# Editing a minibinder against an ascorbate-specific EIIA component

The binder covers a largely nonpolar surface of the ascorbate-specific PTS system EIIA component from Anaerolineaceae. Helices and loops of the target line this surface with methionines, leucines and alanines, with glutamates at one edge.

Target sequence: MRVSYETIGNYMFKKENILTKVKAGNWTEAIRIAGGLLESSGSITSKYTDAMIDAVKEMGPYMVILPHFALAHAAPSKEVLKDDFALITLEEPVLFGVPNDPVYIILALCAKDGKSHMDSLAKIAKVLMEENTIQEMIDAKTPQEILDITEKHLL

Starting binder sequence: SLVERKEKEAKRMLNDPNTTEEEMKEFLQKALDGYLKYGDRDSFIIFMKAFKYYILYLRKQKRKKKQ

Computed backbone of the complex, before any changes:
């Protein structure tokens, strides 16, 4: 037990919600894999994963908000069972067809009531404010390395 | 459009040296609340842009401290 270590409350990322160096042939497959993590956590149904893919098709890929980085989500629905996040990094990047391509990192978000999400979004933003973070995450080989990167930048 | 007006507001806040982090977080919070309440195309896009501009704000503040 680390007595001197004060947890920042719950991690915004559970280790089981992270996959690194994932192989996906296109952005649809990449989002399906990221959604699969949320499904395995009991946070969404597969219909919400379908909705995240449909959102890109219907509204365009505006969720590629930084170079190499996309935030996948869909409209709120009953298919979201609890607030959660999942993150994947890709071994080979995918193309959404936008200037921020190629994309290596997909953060999938689901929000039921969003009460915990503002703190989590603020933490993600503080990690991403370090301009080297995206490259560090691209290079990470394991979920533990992703967690270590996030903790380093939140301290 | 509403999206365009909200993005213009976010850009103004980013460029205003007096904008505080709390004001930028409040903009993001309102965008998140709108997304959860309405869930329509505009609220969806506004939330994404609010998050993007919050990150850009933090990067800008970090660069100022290095100077």
């Amino acid at each position: 037990m680390r007595v001197s270590y004060e947890t920042i409350g719950n991690y915004m990322f559970k280790k089981e919600n992270i996959l690194t160096k994932v192989k996906a042939g296109n952005w649809t497959e990449a989002i399906r894999i990221a959604g699969g993590l949320l499904e395995s956590s009991g946070s969404i149904t597969s219909k919400y994963t379908d909705a995240m893919i449909d959102a890109v098709k219907e509204m365009g890929p505006y969720m590629v908000i930084l170079p190499h980085f996309a935030l996948a989500h869909a409209a709120p629905s009953k298919e979201v069972l609890k607030d959660d996040f999942a993150l994947i990094t890709l071994e080979e990047p995918v193309l959404f067809g936008v200037p921020n391509d190629p994309v290596y990192i997909i953060l999938a978000l689901c929000a039921k009531d969003g009460k915990s999400h503002m703190d989590s979004l603020a933490k993600i933003a503080k990690v991403l404010m370090e301009e080297n973070t995206i490259q560090e995450m691209i290079d990470a080989k394991t979920p533990q390395e992703i967690l270590d990167i996030t903790e380093k930048h939140l301290l | 459009s509403l999206v365009e007006r909200k993005e213009k507001e976010a850009k103004r806040m980013l460029n205003d040296p007096n904008t505080t982090e709390e004001e930028m977080k409040e903009f993001l919070q309102k965008a998140l609340d709108g997304y959860l309440k309405y869930g329509d195309r505009d609220s969806f896009i506004i939330f994404m842009k609010a998050f993007k501009y919050y990150i850009l704000y933090l990067r800008k503040q970090k660069r100022k401290k290095k100077q």

The 67-residue minibinder meets the target through its second and third helices. All structures and binding changes described here are computational predictions, not experimental observations. Each trial edits the template, meaning the best design so far, and is compared with it.

## Trial 1

What happens with R to Q at position 59, in the third helix?

Result: The calculation is essentially indifferent, and the template stays. Binder R59 hydrogen-bonds to the backbone of target L128 and lies against target M129 and E131. Glutamine keeps only the M129 contact, which binder I55 now also makes. The arginine's hydrogen bond therefore appears dispensable here.

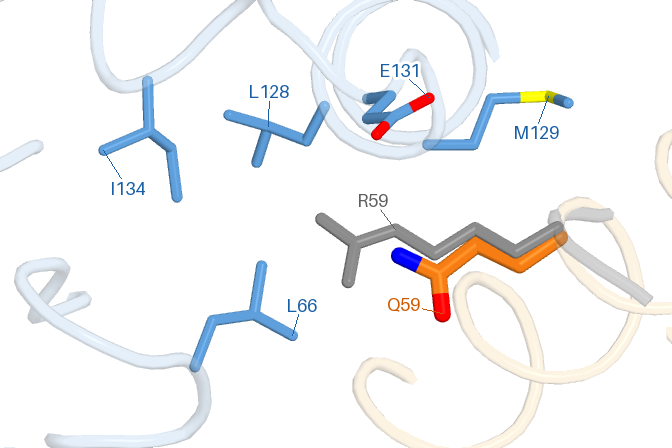
R to Q at position 59 near target L128, M129 and E131, with the old side chain gray, the new one orange and target residues blue. The close-ups each come from a single predicted structure, whose polar contacts are dashed; the text counts only contacts that most of the models share.

## Trial 2

How does the third helix take I to V at position 45, Y to F at position 54 and R to F at position 59?

Result: The combination is disfavored by the calculation and dropped. Binder V45 still meets target Y62, and binder F54 still meets target A122 and A125. Binder F59 keeps target M129 but loses E131 and the hydrogen bond to L128, while binder I55 gains M129. Glutamine loses the same contacts harmlessly, so those losses alone do not explain the outcome.

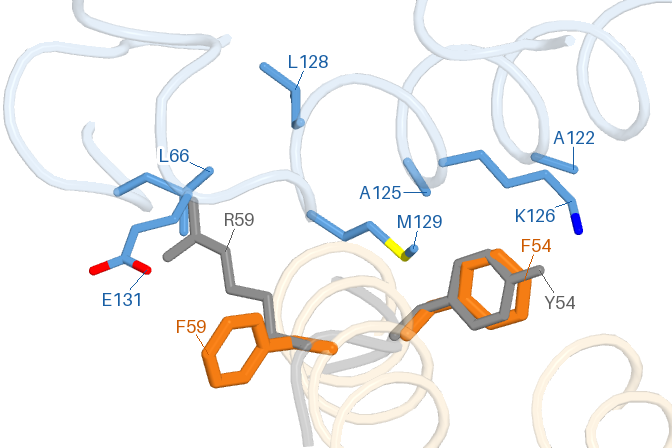
R to F at position 59 and Y to F at position 54, near target A122, A125, L128 and M129.

## Trial 3

What follows from F to L at position 51, midway along the third helix?

Result: The calculation favors this edit, and L51 enters the template. Binder F51 touches target I65, L71, L121, I124 and A125, whereas leucine touches only I65 and L121. Elsewhere, binder L36 reaches target P76, and binder R41 gains a hydrogen bond to the backbone of target M59. Binder Y35 loses target P76 and its bond to the A74 backbone, and binder F44 loses target H73. The smaller side chain may let the helices settle more comfortably against the target.

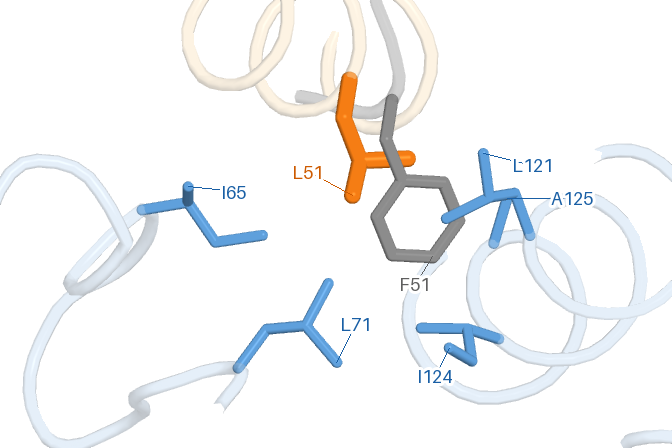
F to L at position 51 among target I65, L71, L121, I124 and A125.

## Trial 4

What is the effect of Y to L at position 35, K to F at position 62 and K to L at position 66?

Result: This set is strongly disfavored and is not kept. In the second helix, binder Y35 rests against target H73 and A75 and hydrogen-bonds to the A75 backbone; leucine makes no lasting contact. Binder F62 stays beside target M129 and E130 but cannot form lysine's salt bridge, and position 66 has no stable partner before or after. Binder L32 gains target G114, while binder R41 loses its bond to target M59. Losing the tyrosine is a plausible cause, though it is not isolated.

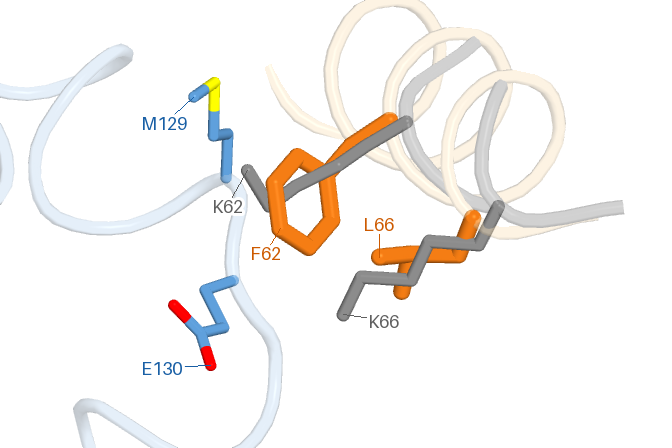
K to F at position 62 and K to L at position 66, near target M129 and E130.

## Trial 5

How does R to F at position 59 fare alone?

Result: The calculation heavily disfavors it, so R59 stays. Phenylalanine touches target E131 but gives up M129 and the hydrogen bond to the L128 backbone. Since glutamine is tolerated without that bond, the likelier problem is a rigid, nonpolar ring at this charged edge of the site.

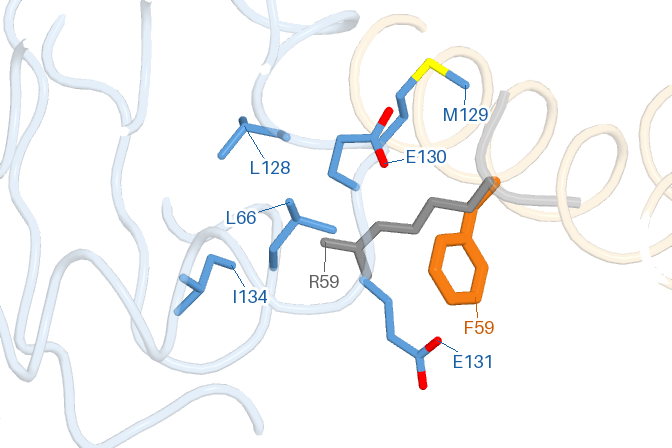
R to F at position 59 beside target L128, M129, E130 and E131.

## Trial 6

What comes of D to A at position 40, F to K at position 44 and R to Y at position 63?

Result: These edits are disfavored by a wide margin and discarded. In the binder's loop, A40 loses aspartate's faint contact with target M59. Binder F44 lies against target M59 and Y62; lysine keeps M59 and trades Y62 for H73 and A74. Binder Y63 loses arginine's salt bridge to target E131, and binder R41 loses its hydrogen bonds to target M59 and Y62. Both the broken polar links and a new charge beside methionine could contribute.

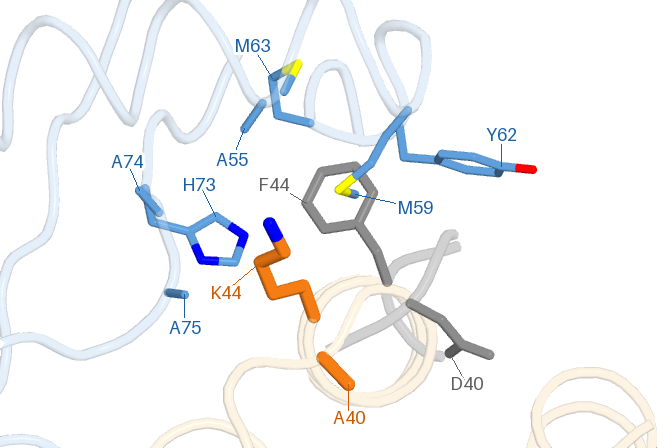
F to K at position 44 and D to A at position 40, near target M59, Y62, H73 and A74.

## Trial 7

What if the third helix receives R to I at position 41, I to V at position 45 and M to K at position 48?

Result: The template stands, as the calculation strongly disfavors the set. Binder I41 touches target M59 but cannot make arginine's hydrogen bonds, while binder V45 keeps target Y62. Binder M48 nestles among target Y62, M63, I65 and H73; lysine loses Y62 and M63 and bonds to the L71 backbone. That bond and new ones from binder Y35 may not repay the cost of burying a charge, although the edits cannot be judged separately.

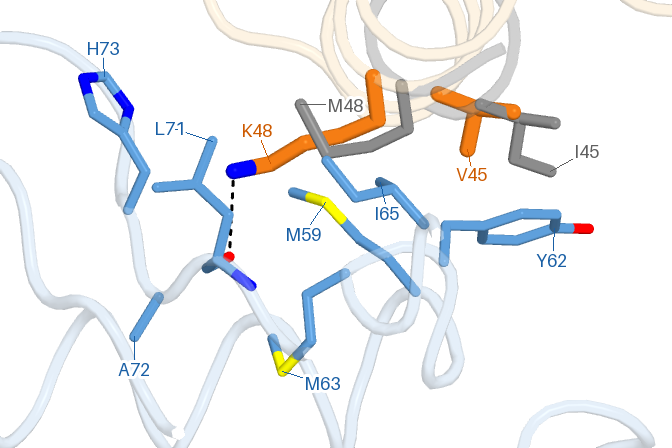
M to K at position 48 and I to V at position 45, near target Y62, M63, I65, L71 and H73.

## Trial 8

How does I to P at position 55, within the third helix, turn out?

Result: Proline is sharply disfavored and left behind. Binder I55 fits against target L66, A125 and L128. Proline no longer reaches L66, though binder R59 gains a bond to the backbone of target M129. Proline also lacks the backbone NH that a helix needs, so both fit and helix stability may suffer.

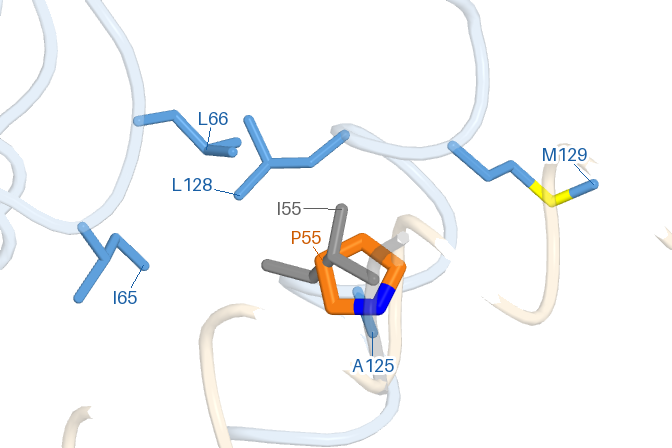
I to P at position 55 near target L66, A125 and L128.

## Trial 9

What about I to W at position 55?

Result: The calculation strongly disfavors tryptophan too, and I55 remains. The ring keeps isoleucine's partners, adds target M129 and hydrogen-bonds to the backbone of target L128, while binder R59 loses its own bond there. The bulky ring may crowd the site; extra contacts need not improve predicted binding.

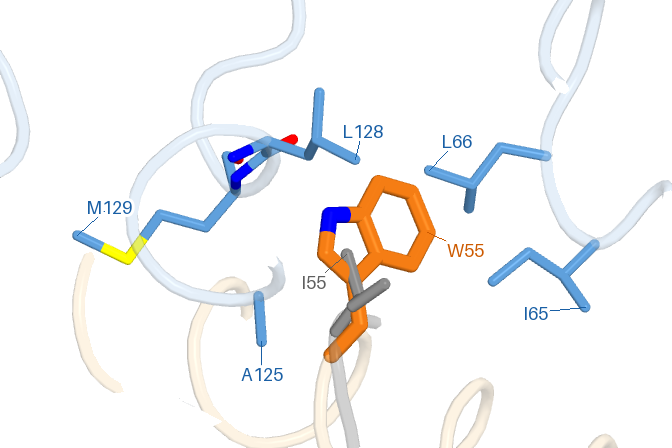
I to W at position 55 near target L66, A125, L128 and M129.

## Trial 10

What does L to W at position 28, in the second helix, do?

Result: It is disfavored by the calculation, so L28 is retained. Leucine touches target M118, and tryptophan extends to L121 and A122 as well. No contact is lost, leaving the decline unexplained, though the ring may be hard to accommodate.

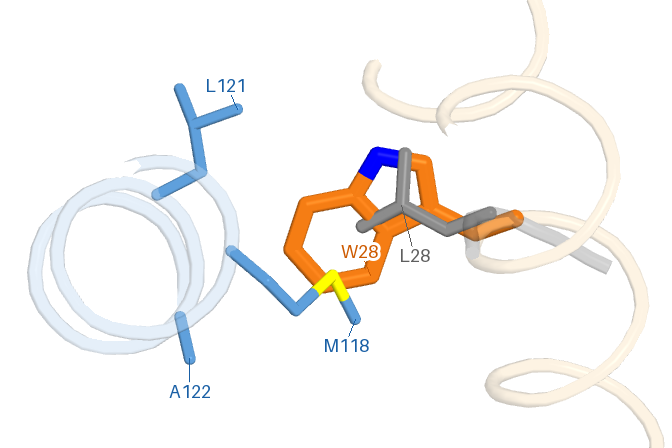
L to W at position 28 beside target M118, L121 and A122.

## Trial 11

How does K to R at position 62, late in the third helix, compare?

Result: Neither residue is clearly favored, and the template is unchanged. Arginine keeps the contact with target M129 and the salt bridge to E130, as expected when one long, positive side chain replaces another.

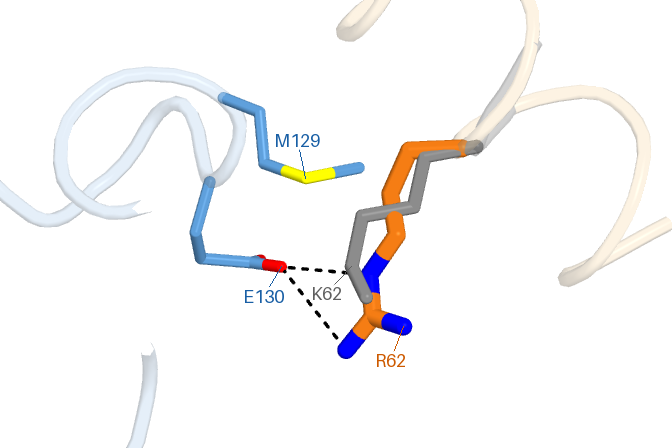
K to R at position 62 beside target M129 and E130.

## Trial 12

What follows from I to M at position 55?

Result: Methionine is heavily disfavored and is not adopted. It keeps target L66 and A125 but exchanges L128 for I65. Binder K62 loses target M129, while binder E21 gains a salt bridge to target K126 and binder Y35 a bond to target A74. Nonpolar character alone seems insufficient at position 55, which suggests that isoleucine's branched shape matters.

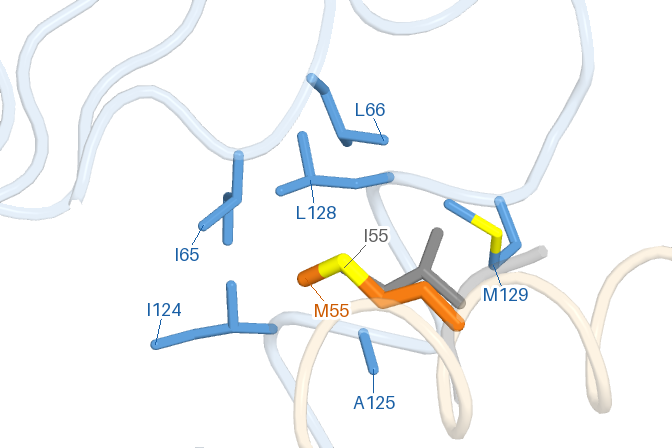
I to M at position 55 among target I65, L66, A125 and L128.

## Trial 13

What happens with Q to T at position 29, R to E at position 41 and I to T at position 55?

Result: The calculation disfavors the group by a large margin, and none of it carries forward. Binder T29 only grazes target M118, where glutamine rests fully. Binder E41 still touches target M59 but loses the hydrogen bonds to M59 and Y62. Binder T55 keeps only target L128. Threonine is branched like isoleucine but smaller and polar, so it may fill the site poorly; its share of the decline is unknown.

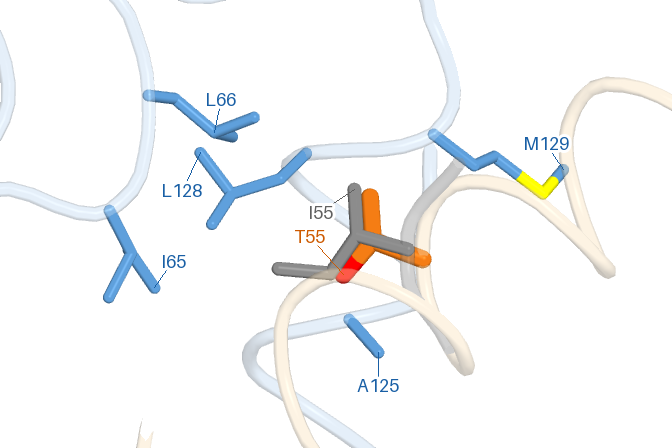
I to T at position 55 near target L66, A125 and L128.

## Trial 14

What is the effect of G to Q at position 39, F to Y at position 44 and K to V at position 62?

Result: The set is favored by the calculation, and all three edits join the template. In the binder's loop, G39 only brushes target M59, whereas glutamine lies against target A75. Binder Y44 keeps target M59 but loses Y62. Binder V62 keeps target M129 and gives up the salt bridge to E130. The new loop contact may help, but no single edit can take the credit.

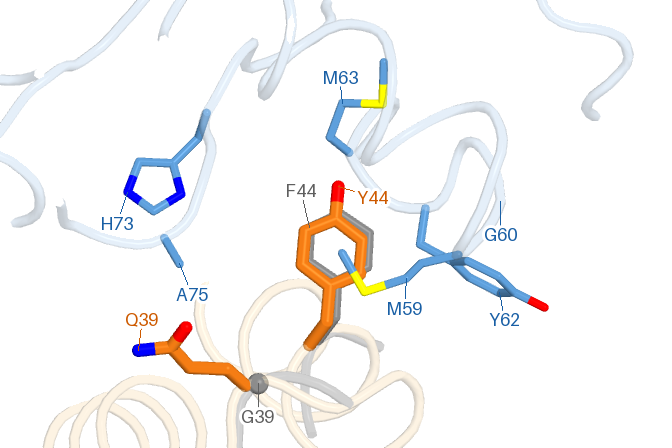
F to Y at position 44 and G to Q at position 39, near target M59, Y62 and A75.

## Trial 15

What comes of E to Q at position 9, K to L at position 25 and F to L at position 47?

Result: The calculation shows no real preference, so the template stays. Position 9, in the first helix, has no lasting target contact, and binder L25 meets target M118 just as lysine does. Binder F47 leans on target L121, while leucine only skims H73 and L121. Binder L28 now reaches L121, perhaps compensating.

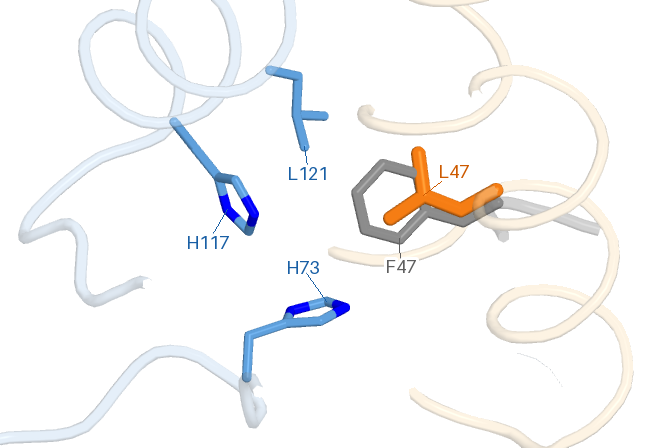
F to L at position 47 near target H73, H117 and L121.

## Trial 16

How do Q to R at position 29, Y to E at position 44 and I to T at position 55 fare together?

Result: They are strongly disfavored and set aside. In the template, these positions meet target M118, M59 and the patch around L128, respectively. The edited binder cannot be placed reliably on the target, so its contacts are unknown. Putting charged or polar groups against these nonpolar partners is a possible cause.

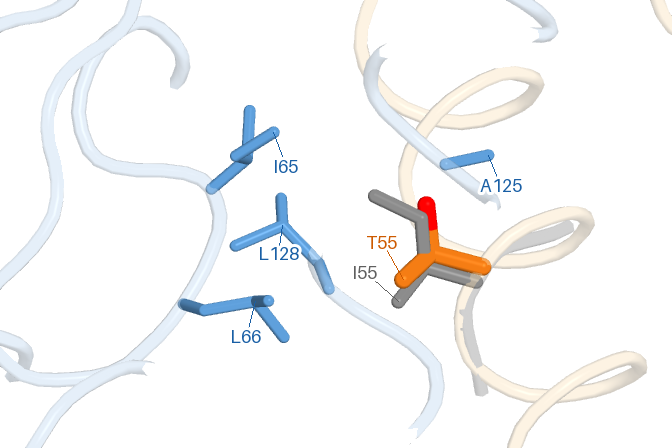
I to T at position 55, shown with target I65, L66, A125 and L128.

## Trial 17

What if the binder takes K to N at position 30, Y to W at position 57 and K to R at position 66?

Result: The outcome is about even, and the edits are not kept. Positions 30 and 57 make no persistent target contact either way. In this template binder K66 forms a salt bridge with target E130, which arginine preserves.

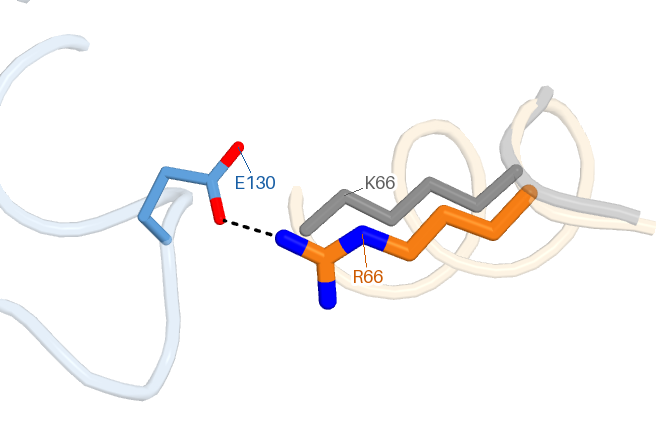
K to R at position 66 beside target E130.

## Trial 18

What does I to V at position 46, in the third helix, do?

Result: It is neither favored nor disfavored, and I46 stays. Neither side chain steadily engages the target, so trimming a methyl group probably leaves the interface alone.

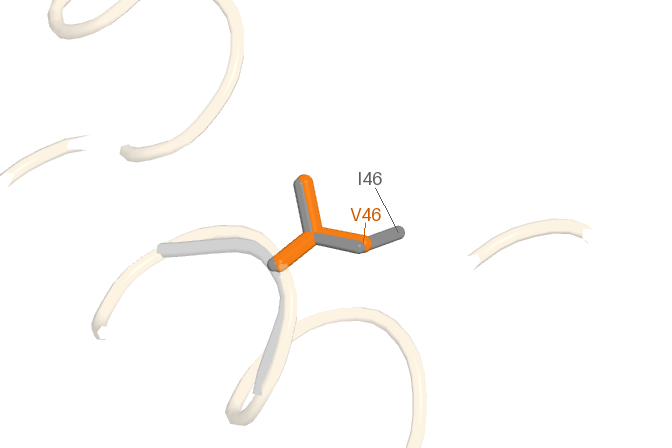
I to V at position 46, with no target residue close enough to be drawn.

## The final design and what the target wants

The best design comes from trial 14, and the calculation favors it greatly over the start. It carries G to Q at position 39, F to Y at position 44, F to L at position 51 and K to V at position 62, and its interface is predicted with confidence.

Final binder sequence: SLVERKEKEAKRMLNDPNTTEEEMKEFLQKALDGYLKYQDRDSYIIFMKALKYYILYLRKQVRKKKQ

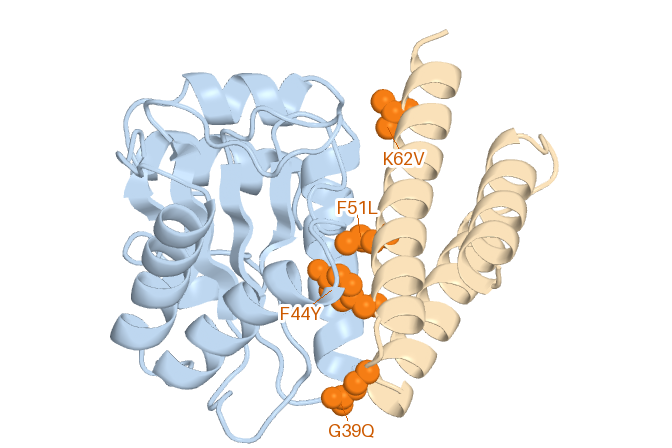
The whole final complex, with the target pale blue, the binder pale orange and side chains that differ from the start as orange spheres.

The predictions favor a nonpolar center of carefully matched size. Binder M48 meets target Y62, M63 and I65; binder L51 meets target I65 and L121; and binder I55 meets target L66, A125 and L128. Leucine is preferred to phenylalanine at position 51, and isoleucine to every replacement tried at 55. Alongside, binder L28 and L32 cover target M118.

Around this center, the favored designs keep hydrogen-bonding side chains, with binder Y35 reaching target A75 and binder R41 reaching target M59 and Y62. They also keep an aromatic ring at position 44. At the acidic edge, binder R63 and K66 pair with target E131 and E130, position 59 accepts arginine or glutamine, and position 62 can do without a charge. Binder Q39, Y44 and V62 are supported only as a group.

The predictions argue against proline, tryptophan or methionine at position 55, tryptophan at 28 and phenylalanine at 59. Less certainly, because the evidence comes from combined edits, they discourage charges at 44 and 48, threonine at 55, and the loss of binder Y35 or R41.